A phenylalanine on a helix of the ribonuclease P protein component from Gammaproteobacteria stands out in this binding site, with several of the starting nanobody's hydrophobic side chains gathered around it. All structures here are models, and every effect on binding is an estimate that no experiment has tested.

Target sequence: MSLAPNIQQTLNNVAFNSALSGRFTPQDRLLTEHEYSYVFADPIKSADSCYTVLARRSQRTGPRLGVIVSKKNVARATARNRLKRIVRESFRQHKINLPAFDVVVICKKNSARKINKKLFEQLQNHWKFLHNHAQ

Starting nanobody (VHH): QVQLQESGGGLVQAGGSLRLSCAASGSLSNVFLMGWYRQAPGKQRELVAAILSDGLIIYANSVKGRFTISRDNAANTVYLQMNSLKPEDTAVYYCNVWRYRGDDPIPDYWGQGTQVTVSS

Modelled complex:
Amino acid sequence: MSLAPNIQQTLNNVAFNSALSGRFTPQDRLLTEHEYSYVFADPIKSADSCYTVLARRSQRTGPRLGVIVSKKNVARATARNRLKRIVRESFRQHKINLPAFDVVVICKKNSARKINKKLFEQLQNHWKFLHNHAQ
Amino acid sequence: QVQLQESGGGLVQAGGSLRLSCAASGSLSNVFLMGWYRQAPGKQRELVAAILSDGLIIYANSVKGRFTISRDNAANTVYLQMNSLKPEDTAVYYCNVWRYRGDDPIPDYWGQGTQVTVSS
């Protein structure tokens, strides 16, 4: 019997994903490393005090998400993880009504200073922007 | 203002290698991303490789494993090592810098481009 690395499984895992994904998701809704380059090549943009949202029409059927939180702007890992969770949760709540864009959300320094309610409100405005740009 | 100067392009046979350089002149601050785009005739521009300011590296799927992006912070220079070149890599390669304007990242500076031609 070999060592079954619980850590490997919780984590990491076979479900291993690109370094950008880092998480176990049941859906292929997160951008891979390569799909980030697609968005950066020719995005539309929506920005406010907390977020810059870049999007490009997806080559797949549903919307997909990548989240960037710079260590330079948000030094503590726990704060970066909180911000990523908020974006992912907001995306999950709205995904059924979102058009098929590949979306990169860049969290600005100011986002670390806001309570969850404010952050969800600002993200909702960005999802509305994408909805309006579907046509 | 910042000027970007690409070098290292040229003609090479398939399977060969080239190294592109992009040197920034002037003061370069508040960098979000430095990277390489390419555009072949009749094709859309694509991002080939990029380094974000915190060290995250992104590659297009078509070049991963063959191309390596690197940066020399002291020289304000970004490099693209291109190995195992294919005719499909033929394009004009552009250096690009995204900077924060205030706290919003924008694609602020572009080089003039350098031609890479890969013959079969």

Numbering runs sequentially along each chain, with no antibody scheme. The phenylalanine is target Phe40, met at the outset by the binder's Phe32 and Leu33 (CDR1), Leu47 (framework), Ile58 (CDR2) and Trp98 (CDR3). On one side, CDR3 reaches the target's Lys45 and Lys108. On the other, the framework meets target Glu33 and His34. Each round modifies the running best and is compared with it.

Round 1 tries Leu33→Glu in CDR1, where the leucine rests against target Phe40. The swap is predicted to be severely damaging. No reliable pose emerges, so the new contacts are unknown, but a carboxylate is probably a poor substitute for hydrocarbon against an aromatic ring.

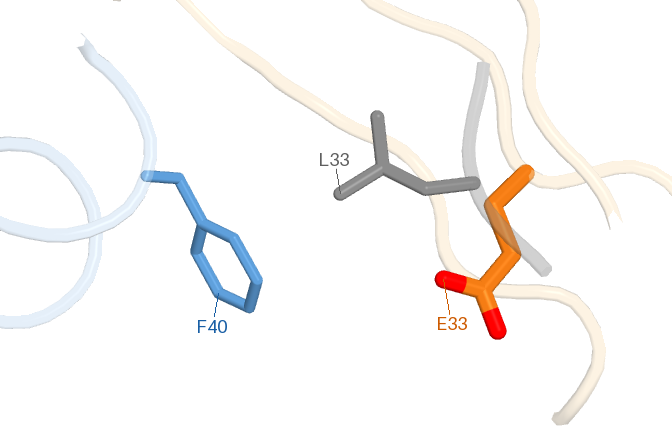
Leu33→Glu, overlaid on the earlier pose beside target Phe40, with the old side chain gray, the new one orange and target residues blue. Throughout, dashed lines are the polar contacts of just the one model drawn; only those that persist from model to model count as bonds in the text.

Round 2 combines Leu33→Ile/Asp54→His. Leu33 again starts on Phe40, while Asp54 in CDR2 only grazes target Val69, Ser70 and Lys71. Predicted affinity is lower, and the binding mode is uncertain. Isoleucine is still hydrophobic but branches closer to the backbone, and histidine adds bulk at the edge of the site. Either could be responsible.

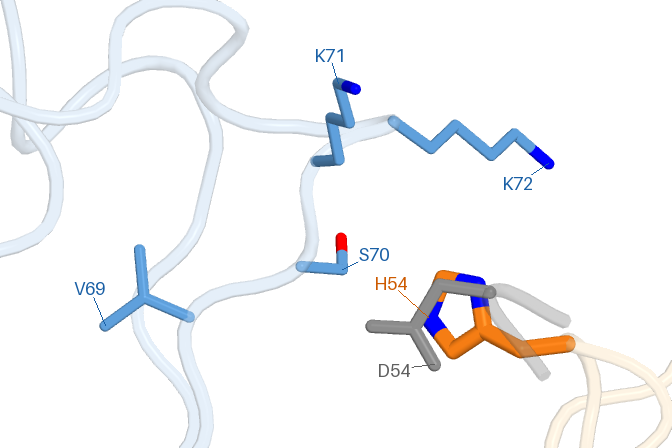
Asp54→His near target Val69, Ser70, Lys71 and Lys72.

Round 3 makes Asp54→Gly/Tyr59→Ala in CDR2. Asp54 skims target residues 69 to 71, and Tyr59 lightly brushes target Glu33, His34 and Ser37. The pair is predicted to be advantageous and enters the running best. Gly54 has no consistent target contact and Ala59 brushes the same residues as the tyrosine, so contacts do not explain the gain. Glycine may let the loop settle more comfortably, though this round cannot separate the swaps.

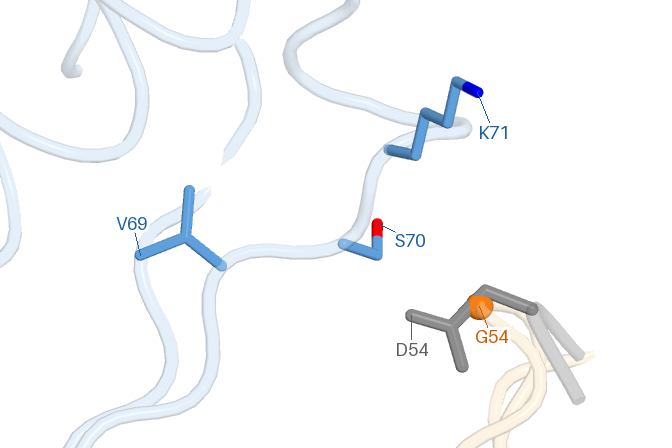
Asp54→Gly near target Val69, Ser70 and Lys71.

In round 4, Asp104→Arg replaces a CDR3 aspartate that forms salt bridges with target Lys45 and Lys108 and a hydrogen bond with target Thr52. Predicted affinity is far lower. The complex cannot be modeled with confidence, probably because a positive charge now faces lysines that had a negative partner.

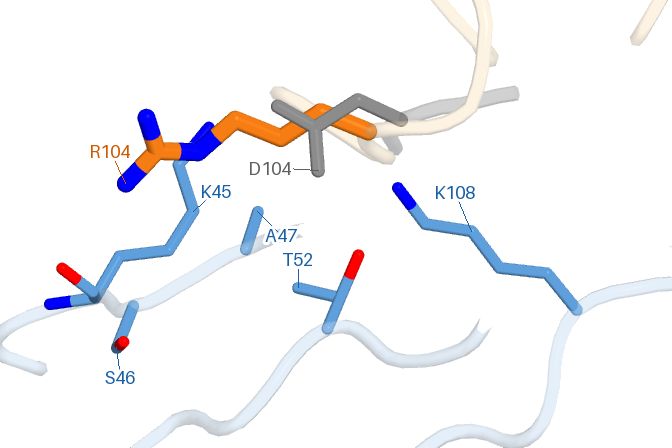
Asp104→Arg, overlaid on the earlier pose among target Lys45, Ala47, Thr52 and Lys108.

Round 5 tests Ile57→Lys at a CDR2 position in only marginal contact with target Glu33. Predicted affinity is higher, and the running best now carries Gly54, Lys57 and Ala59. The lysine also stays at the margin of Glu33, without a salt bridge, but the neighboring binder residue Ile58 now lies against that glutamate. Longer-range attraction or a small adjustment of the strand could account for the benefit.

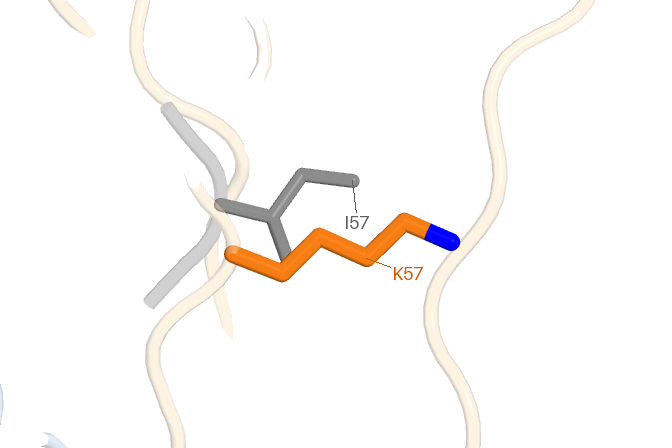
Ile57→Lys, with no target residue close enough to be drawn.

Round 6 pairs Phe32→Tyr/Asp104→Leu. The binder's Phe32 nestles against target Phe40, Ile68 and Ile106, and Asp104 holds Lys45, Lys108 and Thr52. Together the swaps are predicted to be highly damaging, and they leave no dependable pose. Tyrosine would bring a hydroxyl into a nonpolar patch, while leucine can form neither salt bridges nor side-chain hydrogen bonds. Their shares of the loss are unknown.

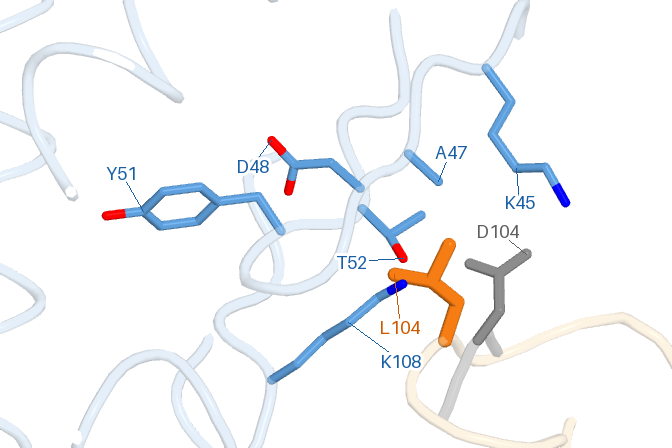
Asp104→Leu, overlaid on the earlier pose near target Lys45, Tyr51, Thr52 and Lys108.

Round 7 returns to Asp104→Arg, now with Lys57 present and the aspartate still linked to the target's Lys45, Lys108 and Thr52. Once more, predicted affinity is much lower. The pose is again unresolved, consistent with a charge conflict that the change in CDR2 does not offset.

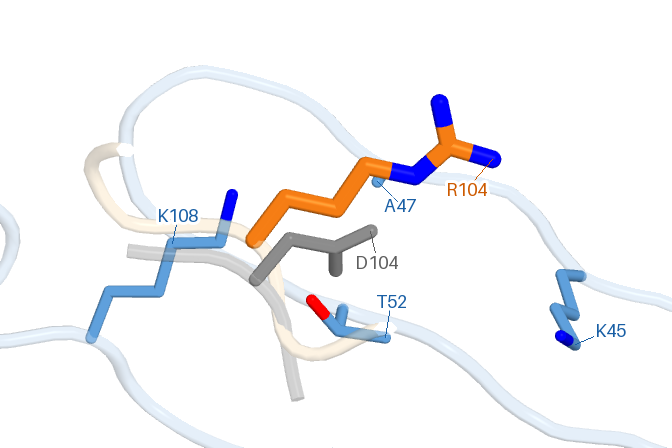
Asp104→Arg beside target Lys45, Ala47, Thr52 and Lys108.

Round 8 makes Asp104→Lys, replacing the same partner of those lysines and Thr52. This is predicted to be very damaging too, with no trustworthy placement of the binder. Since a slimmer cation also fares badly, the likely problem is the lost carboxylate and reversed charge, more than arginine's particular shape.

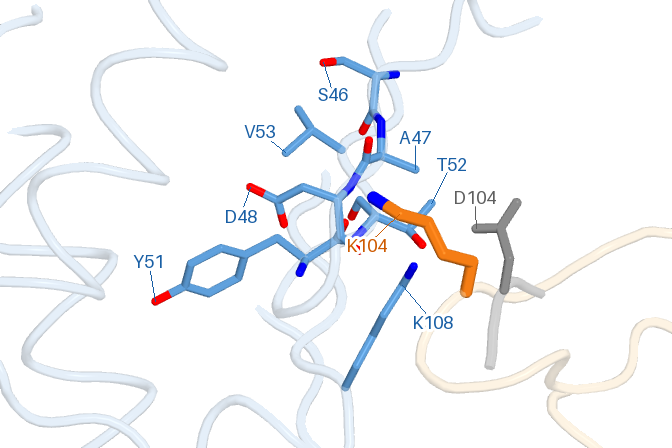
Asp104→Lys, overlaid on the earlier pose near target Ala47, Asp48, Thr52 and Lys108.

Round 9 introduces Leu52→Ile/Ile58→Met in CDR2. Leu52 leans on target Ile68, and Ile58 spans target Glu33, Tyr36 and Phe40. The variant has lower predicted affinity. Ile52 makes only glancing contact with Phe40 and Ile68, while Met58 covers Tyr36, Ser37 and Phe40 but leaves Glu33. The binder's Ala59 gains a backbone hydrogen bond with target His34, yet its Asn30 loses a hydrogen bond to target Lys72 and its Leu47 comes off Phe40. Both swaps preserve hydrophobicity, which suggests that shape also matters here.

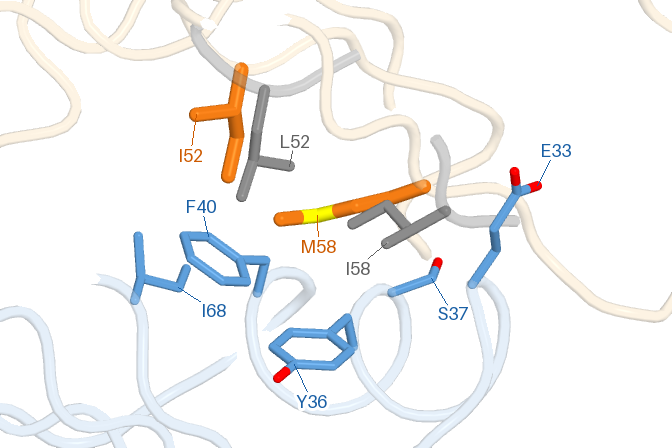
Leu52→Ile/Ile58→Met with target Glu33, Tyr36, Ser37, Phe40 and Ile68.

Round 10 lengthens a CDR3 side chain that lies along target Lys108, with Asp103→Glu. The swap is predicted to be tolerated, with essentially no change, and the running best keeps its aspartate. Glu103 stays on Lys108, reaches target Lys109 and hydrogen-bonds to that residue's backbone. The added contacts may simply offset the cost of ordering a more flexible side chain.

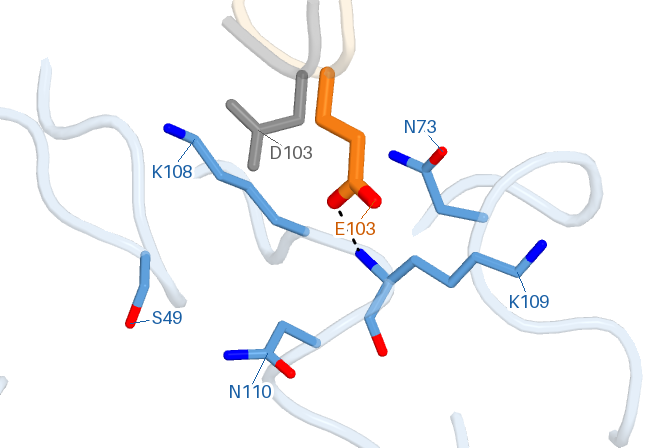
Asp103→Glu near target Ser49, Asn73, Lys108, Lys109 and Asn110.

In round 11, Ala59→Ile enlarges a residue at the fringe of target Glu33, His34 and Ser37. Predicted affinity is sharply lower. Isoleucine makes the same faint contacts, while the binder's Ile58 loses its hold on Glu33. Branching next to the backbone may disturb this stretch of CDR2, although so small a change in contacts does not account well for so large a loss.

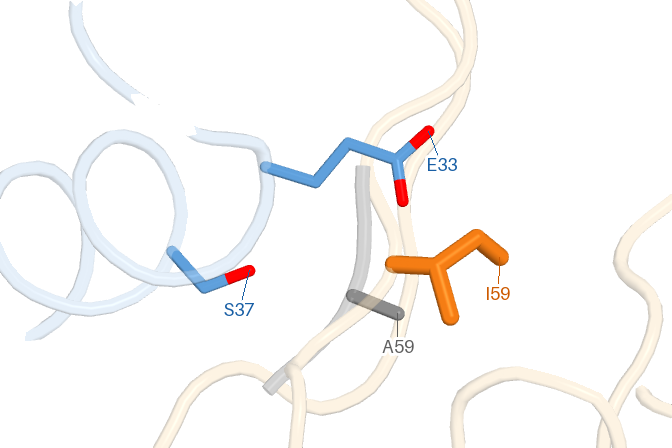
Ala59→Ile beside target Glu33 and Ser37.

Round 12 applies Ile58→His/Asp104→Gln. Ile58 sits against target Glu33, Tyr36 and Phe40, and Asp104 bonds with Lys45, Lys108 and Thr52. The combination is predicted to be severely damaging and yields no convincing complex. Histidine would put a polar ring into hydrophobic packing, and glutamine can hydrogen-bond but has no charge to offer the lysines. Neither effect is isolated.

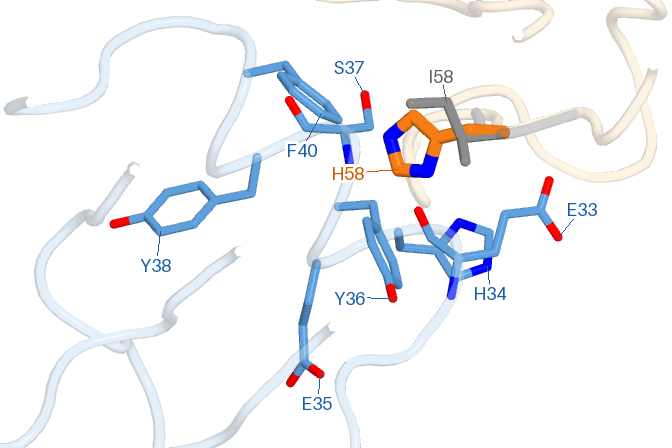
Ile58→His, overlaid on the earlier pose near target Glu33, Tyr36, Ser37 and Phe40.

Round 13 tries Gly54→Asp/Asp103→Pro. Gly54 has no lasting contact with the target, and Asp103 rests on Lys108. Predicted affinity is far lower, and the binder's position is uncertain. Proline removes a charge and constrains the CDR3 backbone next to Asp104, which could be costly, but the return of aspartate at 54 may also contribute.

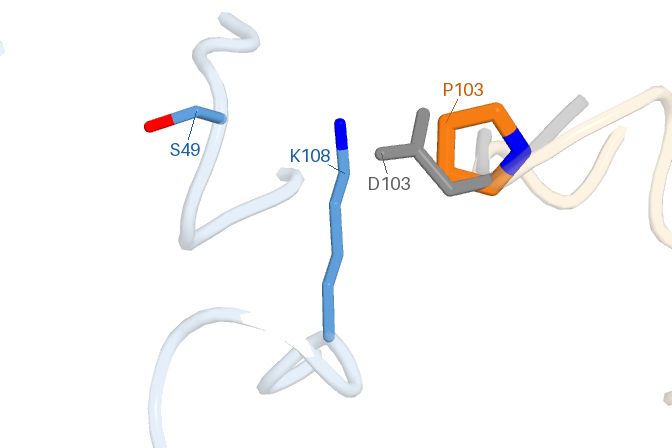
Asp103→Pro near target Ser49 and Lys108.

Round 14 makes Ala59→Tyr, putting the original residue back where alanine only skirts target Glu33, His34 and Ser37. The swap is predicted to be advantageous and joins Gly54 and Lys57 in the running best. Tyr59 forms a backbone hydrogen bond to Glu33. The binder's Leu52 moves from target Ile68 to Phe40, and its Trp98 gains target Pro43. Its Tyr37 loses a hydrogen bond to the Phe40 backbone, and its Pro105 leaves target Ile106. Tyrosine may seat the strand better than alanine or isoleucine, so size alone is unlikely to explain round 11. The result also points to Gly54 as the useful swap in round 3, though Lys57 has since changed the context.

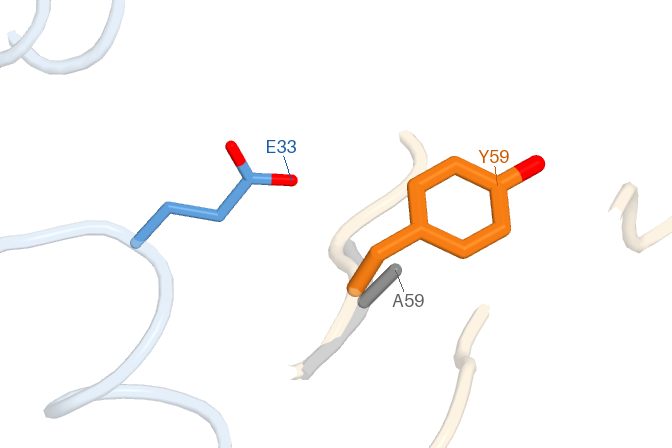
Ala59→Tyr beside target Glu33, with the old binder overlaid on the new pose.

Round 15 tests Asp104→Arg in this background, where the aspartate bridges Lys45 and Lys108, lies against the latter and hydrogen-bonds to Thr52. Much lower predicted affinity follows, again without a credible pose. The apparent need for an acid here persists through the changes in CDR2.

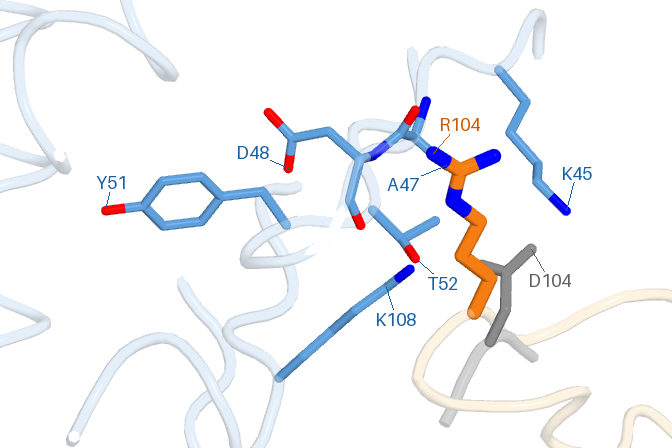
Asp104→Arg, overlaid on the earlier pose near target Lys45, Asp48, Thr52 and Lys108.

Round 16 combines Phe32→Trp/Ile106→Leu on the binder. Phe32 fits against the target's Phe40, Ile68 and Ile106, whereas the binder's own Ile106, in CDR3, hardly reaches target Lys45. The pair is predicted to be strongly damaging, and no pose is well supported. The larger indole may crowd the hydrophobic patch, but an effect of leucine on CDR3 cannot be excluded.

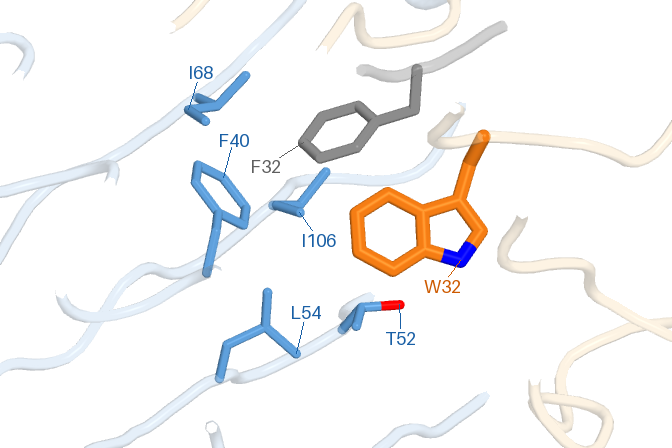
Phe32→Trp among target Phe40, Thr52, Leu54, Ile68 and Ile106.

In round 17, Pro107→Glu alters a CDR3 residue with no persistent target contact. Predicted affinity is markedly lower. The glutamate finds no partner either, and the binder shifts. Its Phe32 leaves target Phe40 and Ile68 and meets Thr52, and its Gln44 loses a hydrogen bond to target Arg56. Binder Leu56 gains Ile68 and Tyr37 recovers its bond to the Phe40 backbone, apparently without compensating. The proline may help by holding CDR3 in shape.

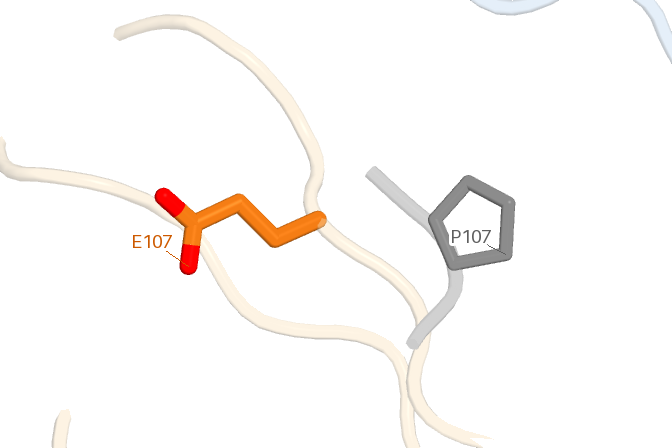
Pro107→Glu, with the old binder overlaid on the new pose and no target residue close enough to be drawn.

Round 18 makes Leu33→Gln, replacing the leucine that rests on target Phe40. This is predicted to be highly damaging, and the pose cannot be pinned down. A neutral amide fares poorly just as glutamate does, which suggests that the loss of hydrophobic contact matters even without an added charge.

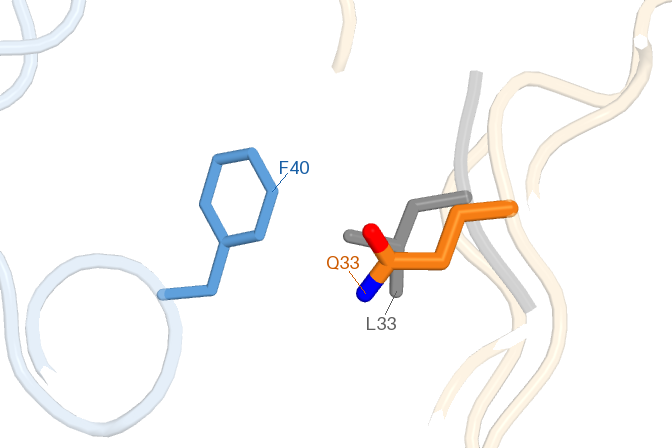
Leu33→Gln beside target Phe40.

The best design overall comes from round 14 and differs from the start only by Asp54→Gly/Ile57→Lys. Its predicted affinity is far higher than the starting nanobody's, and its interface is modeled with moderate confidence.

Final sequence: QVQLQESGGGLVQAGGSLRLSCAASGSLSNVFLMGWYRQAPGKQRELVAAILSGGLKIYANSVKGRFTISRDNAANTVYLQMNSLKPEDTAVYYCNVWRYRGDDPIPDYWGQGTQVTVSS

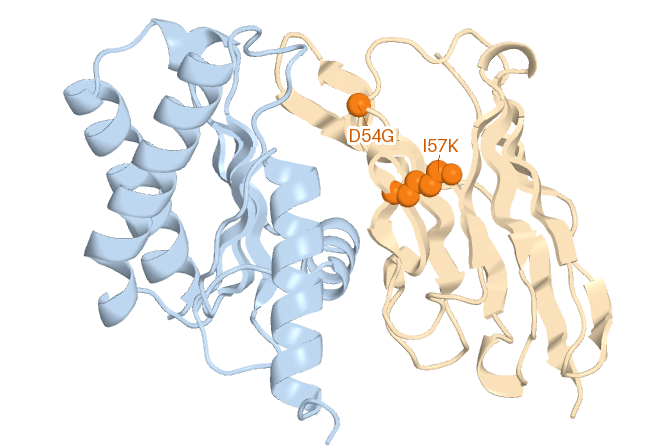
The final complex, with the target pale blue, the binder pale orange and the side chains that differ from the start shown as orange spheres.

The predictions favor a close-fitting hydrophobic cover for target Phe40, supplied by the binder's Phe32, Leu33, Leu47, Leu52, Ile58 and Trp98. Binder Leu56 extends it to target Phe16 and Leu20. Polar residues at 33 are disfavored. Phe32, Leu52 and Ile58 also look worth keeping, although they are only ever replaced alongside another swap.

The target's Lys45, Lys108 and Thr52 favor aspartate at binder position 104. Positive charge there is consistently predicted to be damaging, and neutral replacements fare badly in combination. At 103, either acid suits Lys108. Around the rim, the preferred model has hydrogen bonds from binder Asn30 to target Lys72 and from Gln44 to target Arg56, a salt bridge from Lys64 to target Glu33, and backbone bonds to target Glu33, His34 and Ser37.

Positions with little direct contact matter too. The predictions favor lysine at 57, tyrosine at 59, proline at 107 and, less directly, glycine at 54. They argue against isoleucine at 59 and glutamate at 107, probably because these positions help set how the contacting side chains meet the target.